Target, the receiver domain of a Burkholderiaceae response regulator: MDPFAPAPKVTVWRMPRPASLQNHLLMIADDDQLACQSAAQVLRLAGFEVLTAYSGQEALRLARAAQPAVAILDLSMRIGNGWDTATTLRDEAQEMLLIAHTGFSTHSEWQRAESCGFDAYFVKPCDHDRLIGLIREFLGSCPRANSD

Starting design, a 67-residue minibinder: SSVEEIDINHVVPPGYDPEAEARMHAEILRRAGERDPNVSATVEIPRMYRDEDGNTVVEMRVRKRRR

Structure prediction before any mutation:
Amino acid sequence: MDPFAPAPKVTVWRMPRPASLQNHLLMIADDDQLACQSAAQVLRLAGFEVLTAYSGQEALRLARAAQPAVAILDLSMRIGNGWDTATTLRDEAQEMLLIAHTGFSTHSEWQRAESCGFDAYFVKPCDHDRLIGLIREFLGSCPRANSD
Amino acid sequence: SSVEEIDINHVVPPGYDPEAEARMHAEILRRAGERDPNVSATVEIPRMYRDEDGNTVVEMRVRKRRR
């Protein structure tokens, strides 16, 4: 396999199947603050509650505080190393839907993301309809535990 | 009862309303913390300040206490 061949634009390797979800909260982590806010606004207009994080450390702290159902992570984050952040998020939240949304577009980066425990991989620029569809499918397939 | 405390620095870039962002994040964090009915949660914002790049840094502290 050519490690420099392009990755697919959108990949879904798996969908977690938790017995129940604690919330329908999303988190987006991207150190490009304007890009992060823009993507969050798209998701908020689609009806989601979204937390934004601009570093790996902030993402980990938010995830521990809020336990989001879905995390969307840019792997190119310079502070906190996006790959280390991803591995920690997966280890701490086995049933969370973990999505990469990244400019990293080679087959080798794509393979590494699967190995880190990402469930899906979106190469920038984002296909927002596919992303929203995936999130809705995940949230809709799981009963919500301890809801109001 | 034990207290769990998480400190978060949230950065709000120029062109966005830092008070509105802070209120939105704080409310989401508070509700998430109180999902367990045996836990109370508060979110404090001890400080907001502007950094040298023109961003507003919002210091947030989430405290969770088992009732």

The site spans a target strand (Glu49 to Thr52), a helix (Glu58 to Ala66) and nearby residues, including Gln22, Leu25, Gln37 and Tyr54. The binder meets it mainly with its first strand and its helix. All structures and binding effects here are computed estimates that experiments would need to confirm. Each step swaps binder residues in the best design so far and is judged against that design.

## Step 1: D7R

Problem: Asp7, on the binder's first strand, hydrogen-bonds through its backbone to target Arg61. What does D7R do?

Solution: The variant ranks lower and is dropped. Arg7 only grazes target Arg61, and binder Ile28 loses touch with target Glu49. The strand may sit less well in this version of the binder.

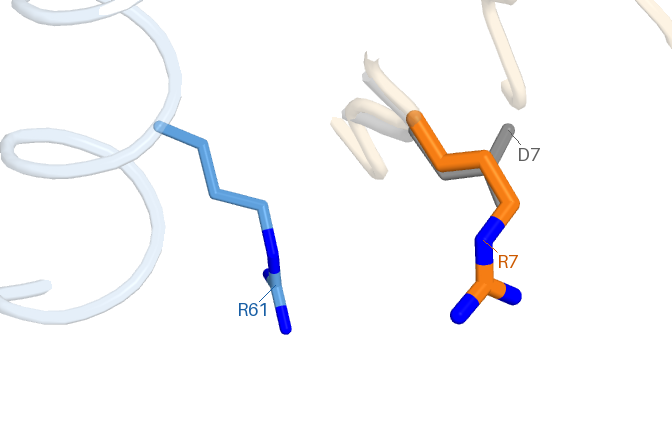
D7R beside target Arg61, with the old side chain gray, the new one orange and target residues blue. In every panel, a dashed line is a polar contact in that particular model; the description keeps to bonds found in a majority of the models.

## Step 2: H25R, A32R

Problem: In the binder's helix, His25 rests on target Leu51 and hydrogen-bonds to Thr52, while Ala32 touches target Ala66. How do H25R and A32R fare?

Solution: The pair is predicted to improve binding, and both are kept. Arg25 retains Leu51 and the bond to the Thr52 backbone, and adds a salt bridge to target Glu58. Arg32 hydrogen-bonds to target Asn23 and the backbone of Ala66 and Gln67. These gains probably outweigh lost contacts with target Gln37, Arg44 and Leu62, though neither swap can be credited alone.

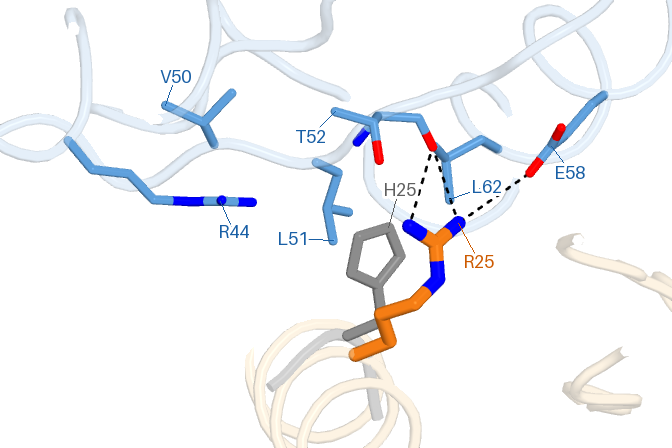
H25R among target Leu51, Thr52, Glu58 and Leu62.

## Step 3: D7S, E21R, M24Y, I28F

Problem: Binder Asp7 bonds to target Arg61. In the binder's helix, Glu21 and Met24 skim target Gln37 and Arg44 respectively, and Ile28 lies against target Leu25 and Leu51. What follows from D7S, E21R, M24Y and I28F?

Solution: The calculation strongly disfavors the set and finds no reliable binding arrangement. The aromatic rings may crowd the interface, but the cause cannot be singled out.

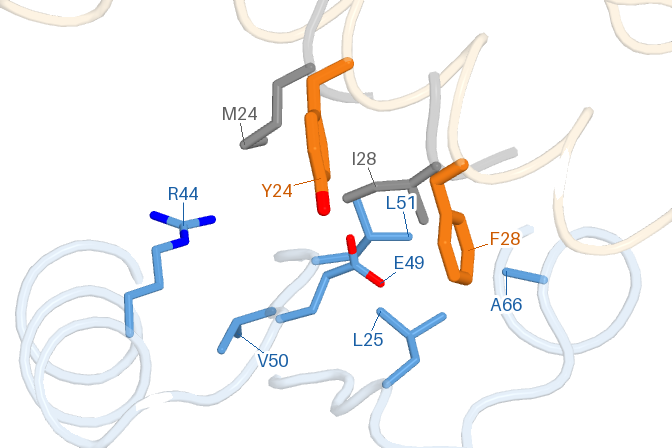
I28F and M24Y laid onto the earlier design's pose, near target Leu25, Arg44, Glu49 and Leu51.

## Step 4: Y16V, R25F, R32A, R35L

Problem: The binder's loop residue Tyr16 touches target Gln37, Arg25 pairs with target Glu58, Arg32 bonds around target Ala66, and helix residue Arg35 brushes target Gln22. What about Y16V, R25F, R32A and R35L?

Solution: This variant is expected to be a weaker binder. Phe25 lies against target Leu51, Thr52 and Leu62, Leu35 meets Gln22, Ala32 keeps only Ala66, and Val16 hardly reaches Gln37. Giving up the salt bridge and hydrogen bonds for nonpolar contact is a plausible cost.

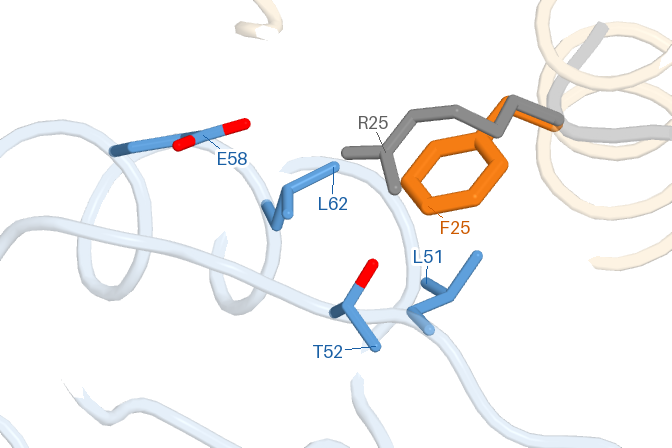
R25F among target Leu51, Thr52, Glu58 and Leu62.

## Step 5: M48R

Problem: Met48, on the binder's third strand, has no lasting contact with the target. Does M48R matter?

Solution: It ranks far lower, and the binder can no longer be placed with confidence. Contacts do not explain this; methionine may support the binder's own fold.

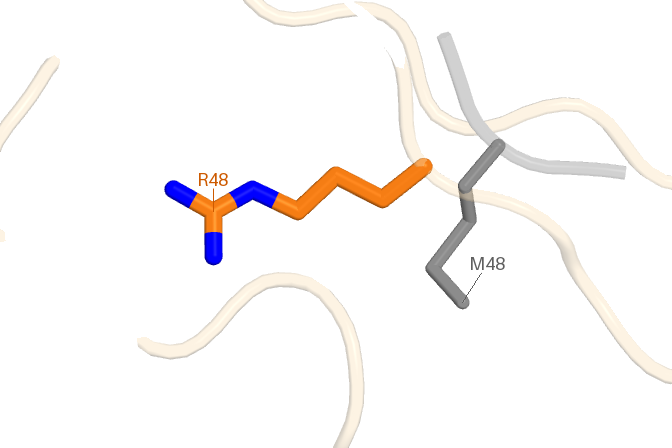
M48R, with no target residue close enough to draw.

## Step 6: R32A, A41V, M60L, K64R

Problem: Binder Arg32 bonds to target Asn23, Ala66 and Gln67. On the binder's strands, Ala41 and Met60 make no steady target contact, while Lys64 bonds to the backbone of target Arg64 and Ala65. Where do R32A, A41V, M60L and K64R lead?

Solution: They come out ahead in the prediction, and all are carried forward. Ala32 simply touches target Ala66, so arginine's bonds there are dispensable in this combination. Binder Arg64 holds target Ala65, and binder Leu29 gains target Leu51. Val41 and Leu60 stay off the target and might firm up the fold, but no swap is isolated.

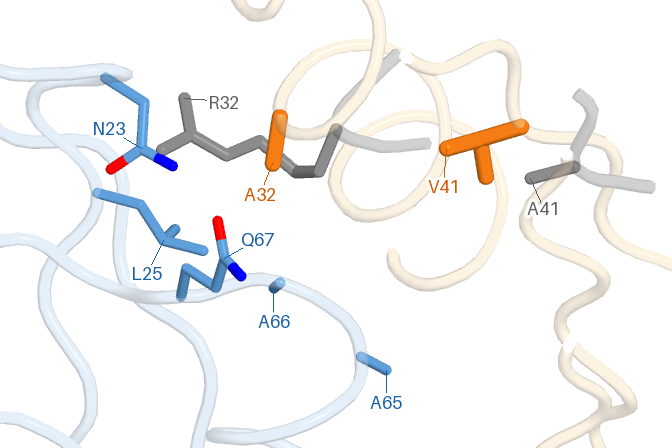
R32A and A41V, shown with target Asn23, Leu25, Ala66 and Gln67.

## Step 7: Y16I

Problem: The binder's Tyr16 leans on target Gln37 from its loop. How does Y16I compare?

Solution: It ranks about level, so tyrosine stays. Ile16 makes only a glancing contact with Gln37, suggesting that the ring contributes little.

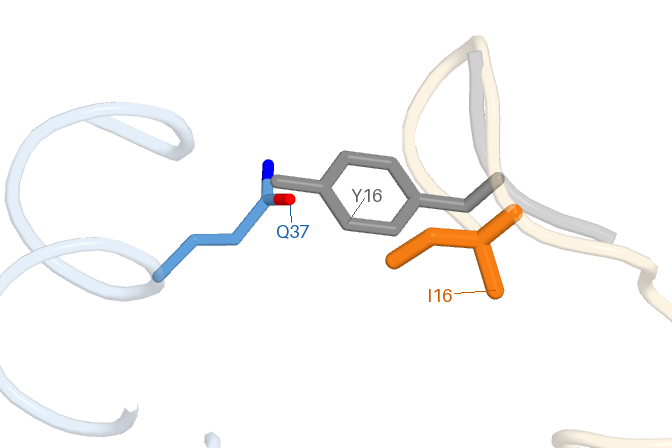
Y16I beside target Gln37.

## Step 8: D7N, I8Q, L29H, A32G

Problem: Binder Asp7 and Ile8 meet target Arg61, with Ile8 also on Leu62. In the binder's helix, Leu29 touches target Leu51 and Ala32 touches target Ala66. What happens with D7N, I8Q, L29H and A32G?

Solution: The set is predicted to impair binding severely, leaving the docking uncertain. Polar groups facing the target's leucines could be responsible, as could glycine loosening the helix.

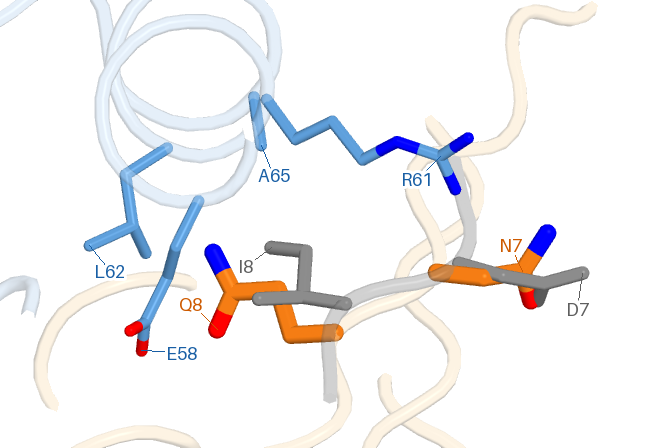
I8Q and D7N laid onto the earlier design's pose, near target Glu58, Arg61, Leu62 and Ala65.

## Step 9: R35I

Problem: Binder Arg35 lies against target Gln22 and Asn23, close to the like charge of target Arg144. What is the effect of R35I?

Solution: The variant falls far behind in the prediction, with no dependable placement. Any relief from repulsion is apparently outweighed, perhaps because a short, branched, nonpolar side chain suits this polar loop poorly.

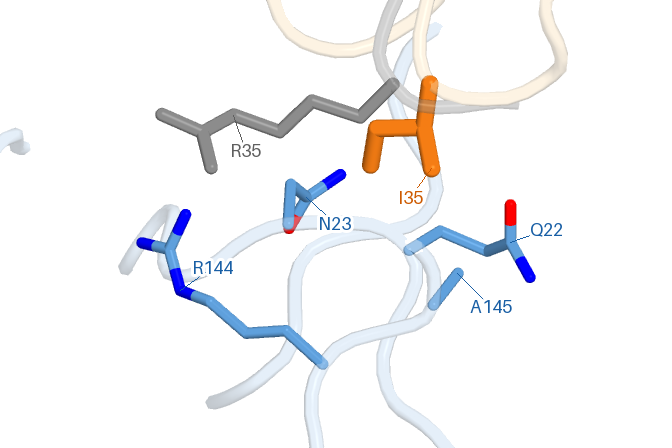
R35I laid onto the earlier design's pose, near target Gln22, Asn23 and Arg144.

## Step 10: I28N

Problem: Ile28 in the binder's helix nestles against target Leu25, Glu49 and Leu51. How does I28N fare?

Solution: A much weaker binder is expected, and no convincing complex emerges. Asparagine probably cannot cover the leucines as isoleucine does, and burying its amide would be costly.

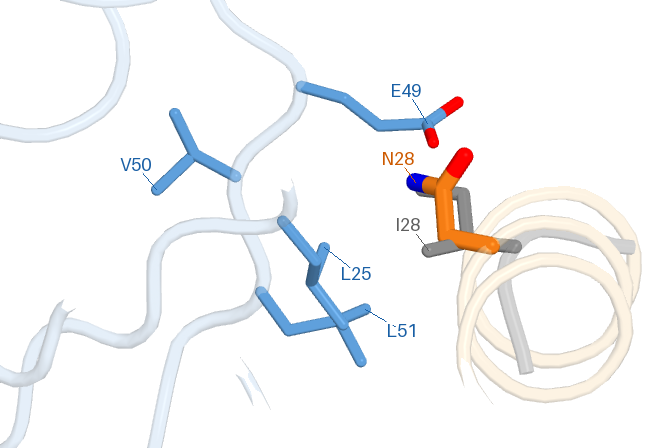
I28N laid onto the earlier design's pose, near target Leu25, Glu49 and Leu51.

## Step 11: D7R

Problem: Binder Asp7 still bonds through its backbone to target Arg61. What does D7R do on the present background?

Solution: This time it is favored by the calculation and is kept. Arg7 preserves the backbone bond. Binder Pro13 gains target Tyr54, while binder Arg35 moves clear of target Arg144 and bonds to target Asn23 and the Ala66 backbone; binder Leu29 loses target Leu51. The benefit may come from a small shift in seating, and the contrast with step 1 suggests that it depends on the surrounding sequence.

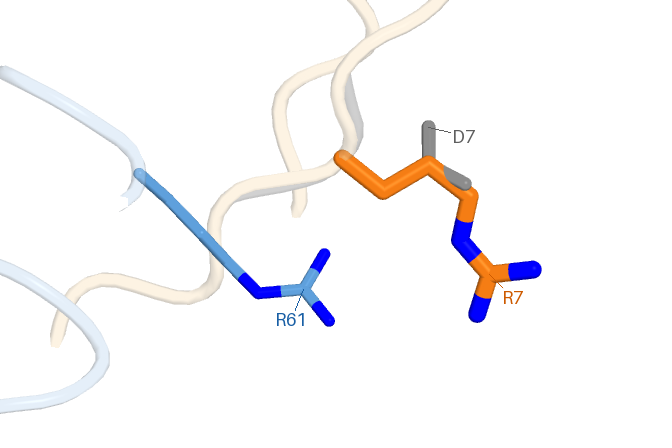
D7R next to target Arg61.

## Step 12: P14S

Problem: Pro14 sits in a binder loop without steadily touching the target. What comes of P14S?

Solution: It ranks much lower, and the binder's position becomes uncertain. No direct contact accounts for this. Proline's rigidity may hold the loop that presents neighboring Pro13 to target Tyr54.

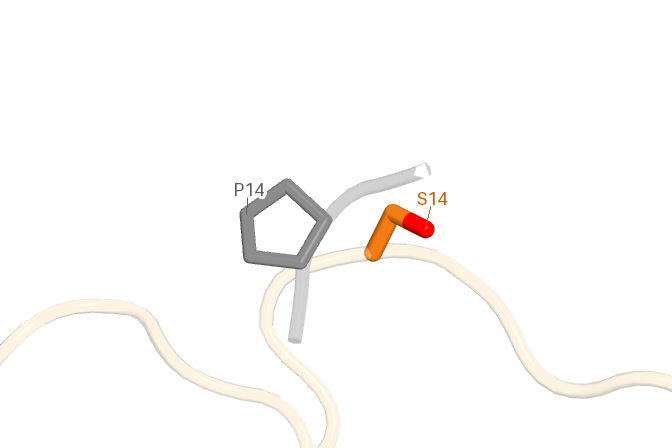
P14S laid onto the earlier design's pose, with no target residue close enough to draw.

## Step 13: T42E, M48R

Problem: Thr42 and Met48, on the binder's second and third strands, have no regular target partners. How do T42E and M48R do together?

Solution: They are heavily disfavored by the calculation. Neither new side chain engages the target, yet binder Arg35 loses its bonds to target Asn23, Ala66 and Gln67. An indirect effect through the fold is possible.

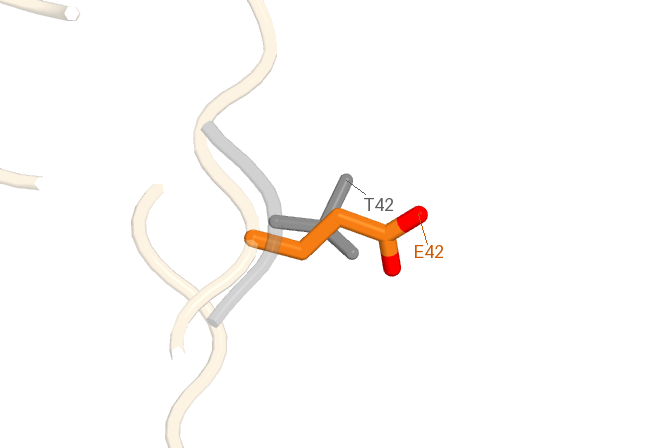
T42E, with no target residue near enough to show.

## Step 14: H10L, Y16I, M24E, N38D

Problem: His10, on the binder's first strand, touches target Tyr54 and hydrogen-bonds to target Glu58. Binder Tyr16 meets target Gln37, Met24 skims target Arg44, and loop residue Asn38 has no steady partner. What do H10L, Y16I, M24E and N38D bring?

Solution: Predicted binding drops sharply, and no trustworthy arrangement is found. Y16I was neutral earlier, so suspicion falls on the others, including leucine's inability to bond to Glu58.

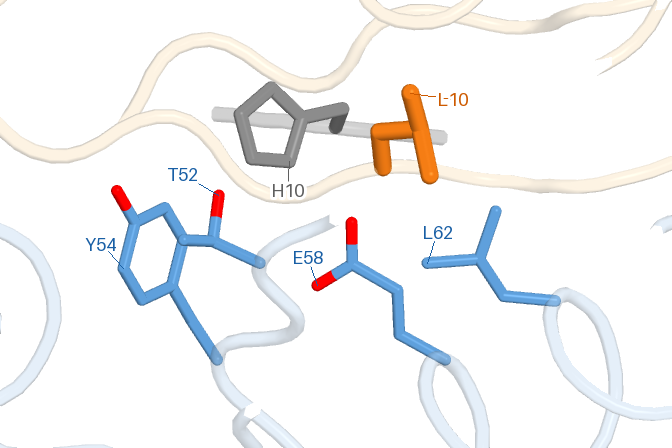
H10L among target Thr52, Tyr54, Glu58 and Leu62.

## Step 15: N38D

Problem: Asn38 lies in the loop after the binder's helix, making no consistent target contact. What does N38D do alone?

Solution: It comes out behind in the prediction. Asp38 also stays off the target, but binder Arg35 loses its bonds to target Asn23 and Ala66, and binder Pro13 leaves target Tyr54. The new negative charge might draw Arg35 away.

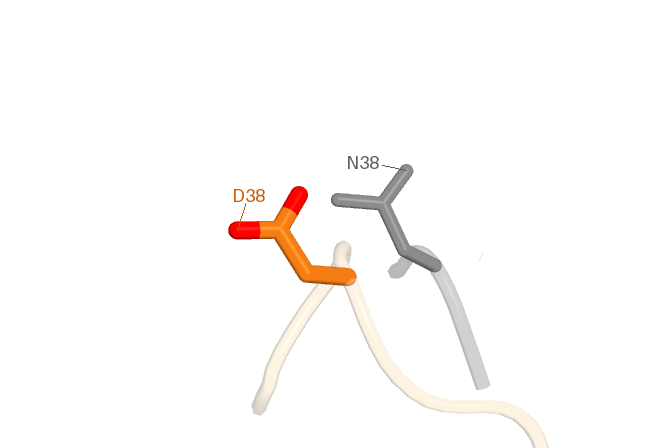
N38D, with no target residue within drawing range.

## Step 16: R35H

Problem: Binder Arg35 hydrogen-bonds to target Asn23 and the backbone of Ala66 and Gln67. How does R35H compare?

Solution: It is expected to be a far weaker binder, with no well-defined docking. Histidine is polar but probably too short to span these partners. Together with R35I, this suggests that both reach and hydrogen bonding count.

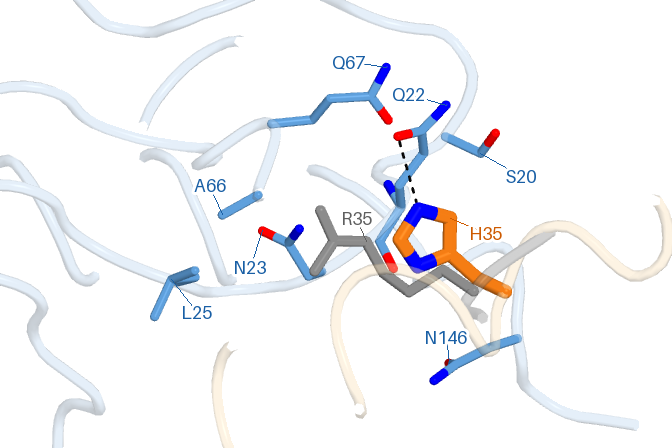
R35H near target Gln22, Asn23, Ala66 and Gln67.

## Step 17: R7D, M24E, R25M, R64K

Problem: Binder Arg7 bonds to target Arg61, Met24 brushes target Arg44, and Arg25 engages target Leu51, Thr52 and Glu58. The binder's Arg64 bonds to the backbone of target Arg64 and Ala65. What results from R7D, M24E, R25M and R64K?

Solution: The combination is predicted to impair binding. Asp7 keeps the backbone bond, Lys64 holds target Ala65, and Glu24 forms no salt bridge with Arg44. Met25 settles on target Leu62, abandoning Thr52 and Glu58. That loss echoes step 4, although undoing D7R may also contribute.

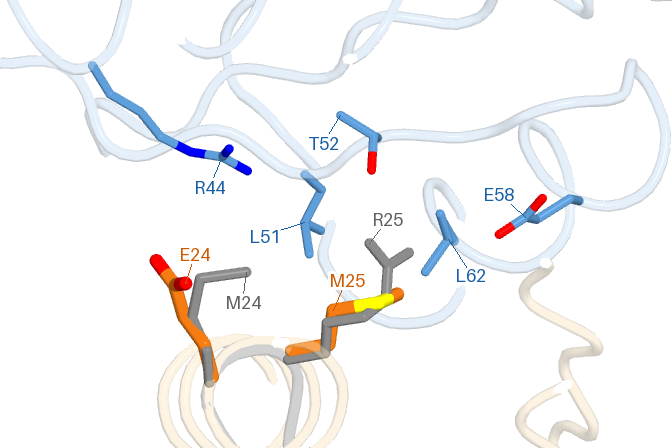
R25M and M24E near target Arg44, Leu51, Thr52, Glu58 and Leu62.

## Step 18: M48R

Problem: Binder Met48 still has no steady target contact. What does M48R alone do now that Arg7 is in place?

Solution: Again it ranks far lower. Arg48 stays off the target, while binder Arg35 loses the same bonds as in step 13, so T42E is not needed for that effect. Disturbance of the fold remains a possible explanation.

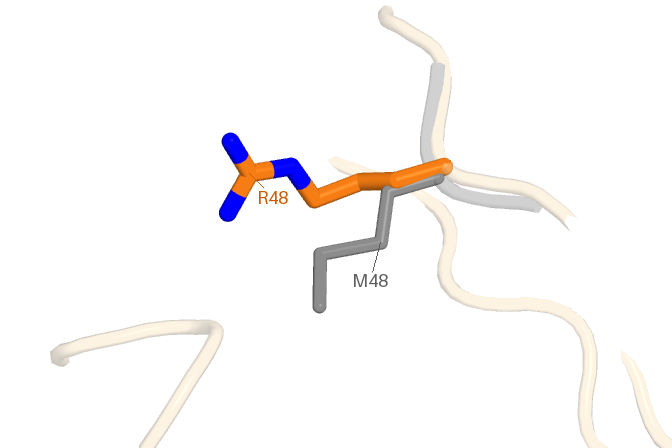
M48R, too far from the target for any of its residues to be drawn.

## Step 19: H10L

Problem: Binder His10 lies against target Tyr54 and hydrogen-bonds to target Glu58. What does H10L do by itself?

Solution: The calculation disfavors it by a wide margin and cannot seat the binder reliably. Leucine offers neither a ring for Tyr54 nor a hydrogen bond for Glu58. This swap could by itself account for step 14.

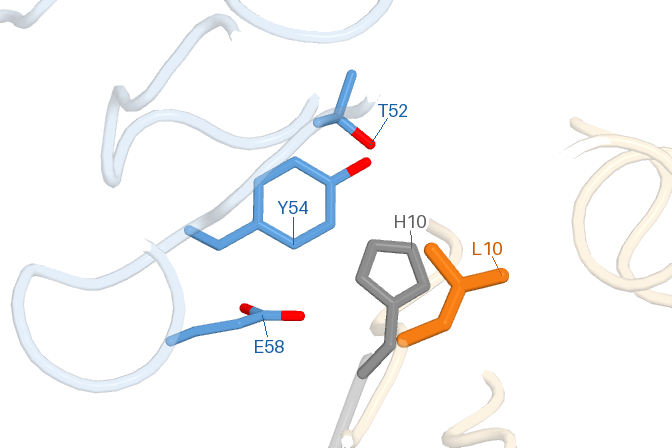
H10L near target Thr52, Tyr54 and Glu58.

## What the target wants

The best design overall comes from step 11 and carries D7R, H25R, A41V, M60L and K64R. It ranks far higher than the start, with a confidently predicted interface.

Final design: SSVEEIRINHVVPPGYDPEAEARMRAEILRRAGERDPNVSVTVEIPRMYRDEDGNTVVELRVRRRRR

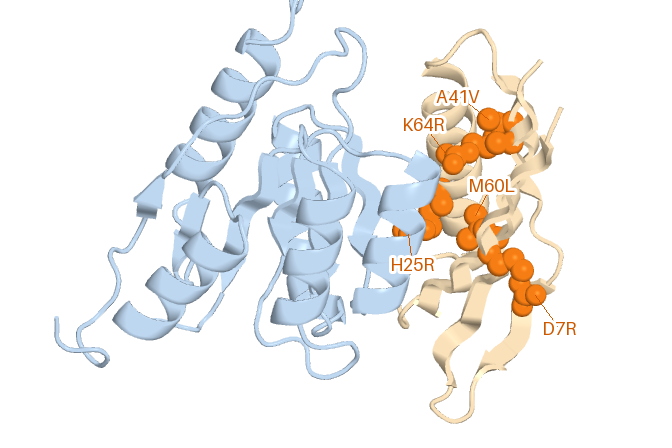
The final complex, with the target pale blue, the binder pale orange and side chains that differ from the start as orange spheres.

The predictions favor nonpolar contact framed by well-placed polar groups. Binder Ile28 covers target Leu25 and Leu51, binder Ile6 and Ile8 lie along the target helix from Arg61 to Ala65, and alanine suffices at binder position 32. Target Glu58 is best served by binder His10 and Arg25, which also engage target Tyr54 and Thr52 respectively. Binder Arg31 pairs with target Glu49, though it is never varied.

Long hydrogen-bond donors are favored at the edge, where binder Arg35 reaches target Asn23, Ala66 and Gln67, and binder Arg64 bonds to the target backbone. Position 7 bonds through its own backbone, and arginine is favored there only on the later background.

The calculations argue against leucine at binder position 10, asparagine at 28, shorter side chains at 35 and, less conclusively, nonpolar ones at 25. They also favor keeping binder Pro14, Asn38 and Met48, which matter to the prediction without steadily touching the target.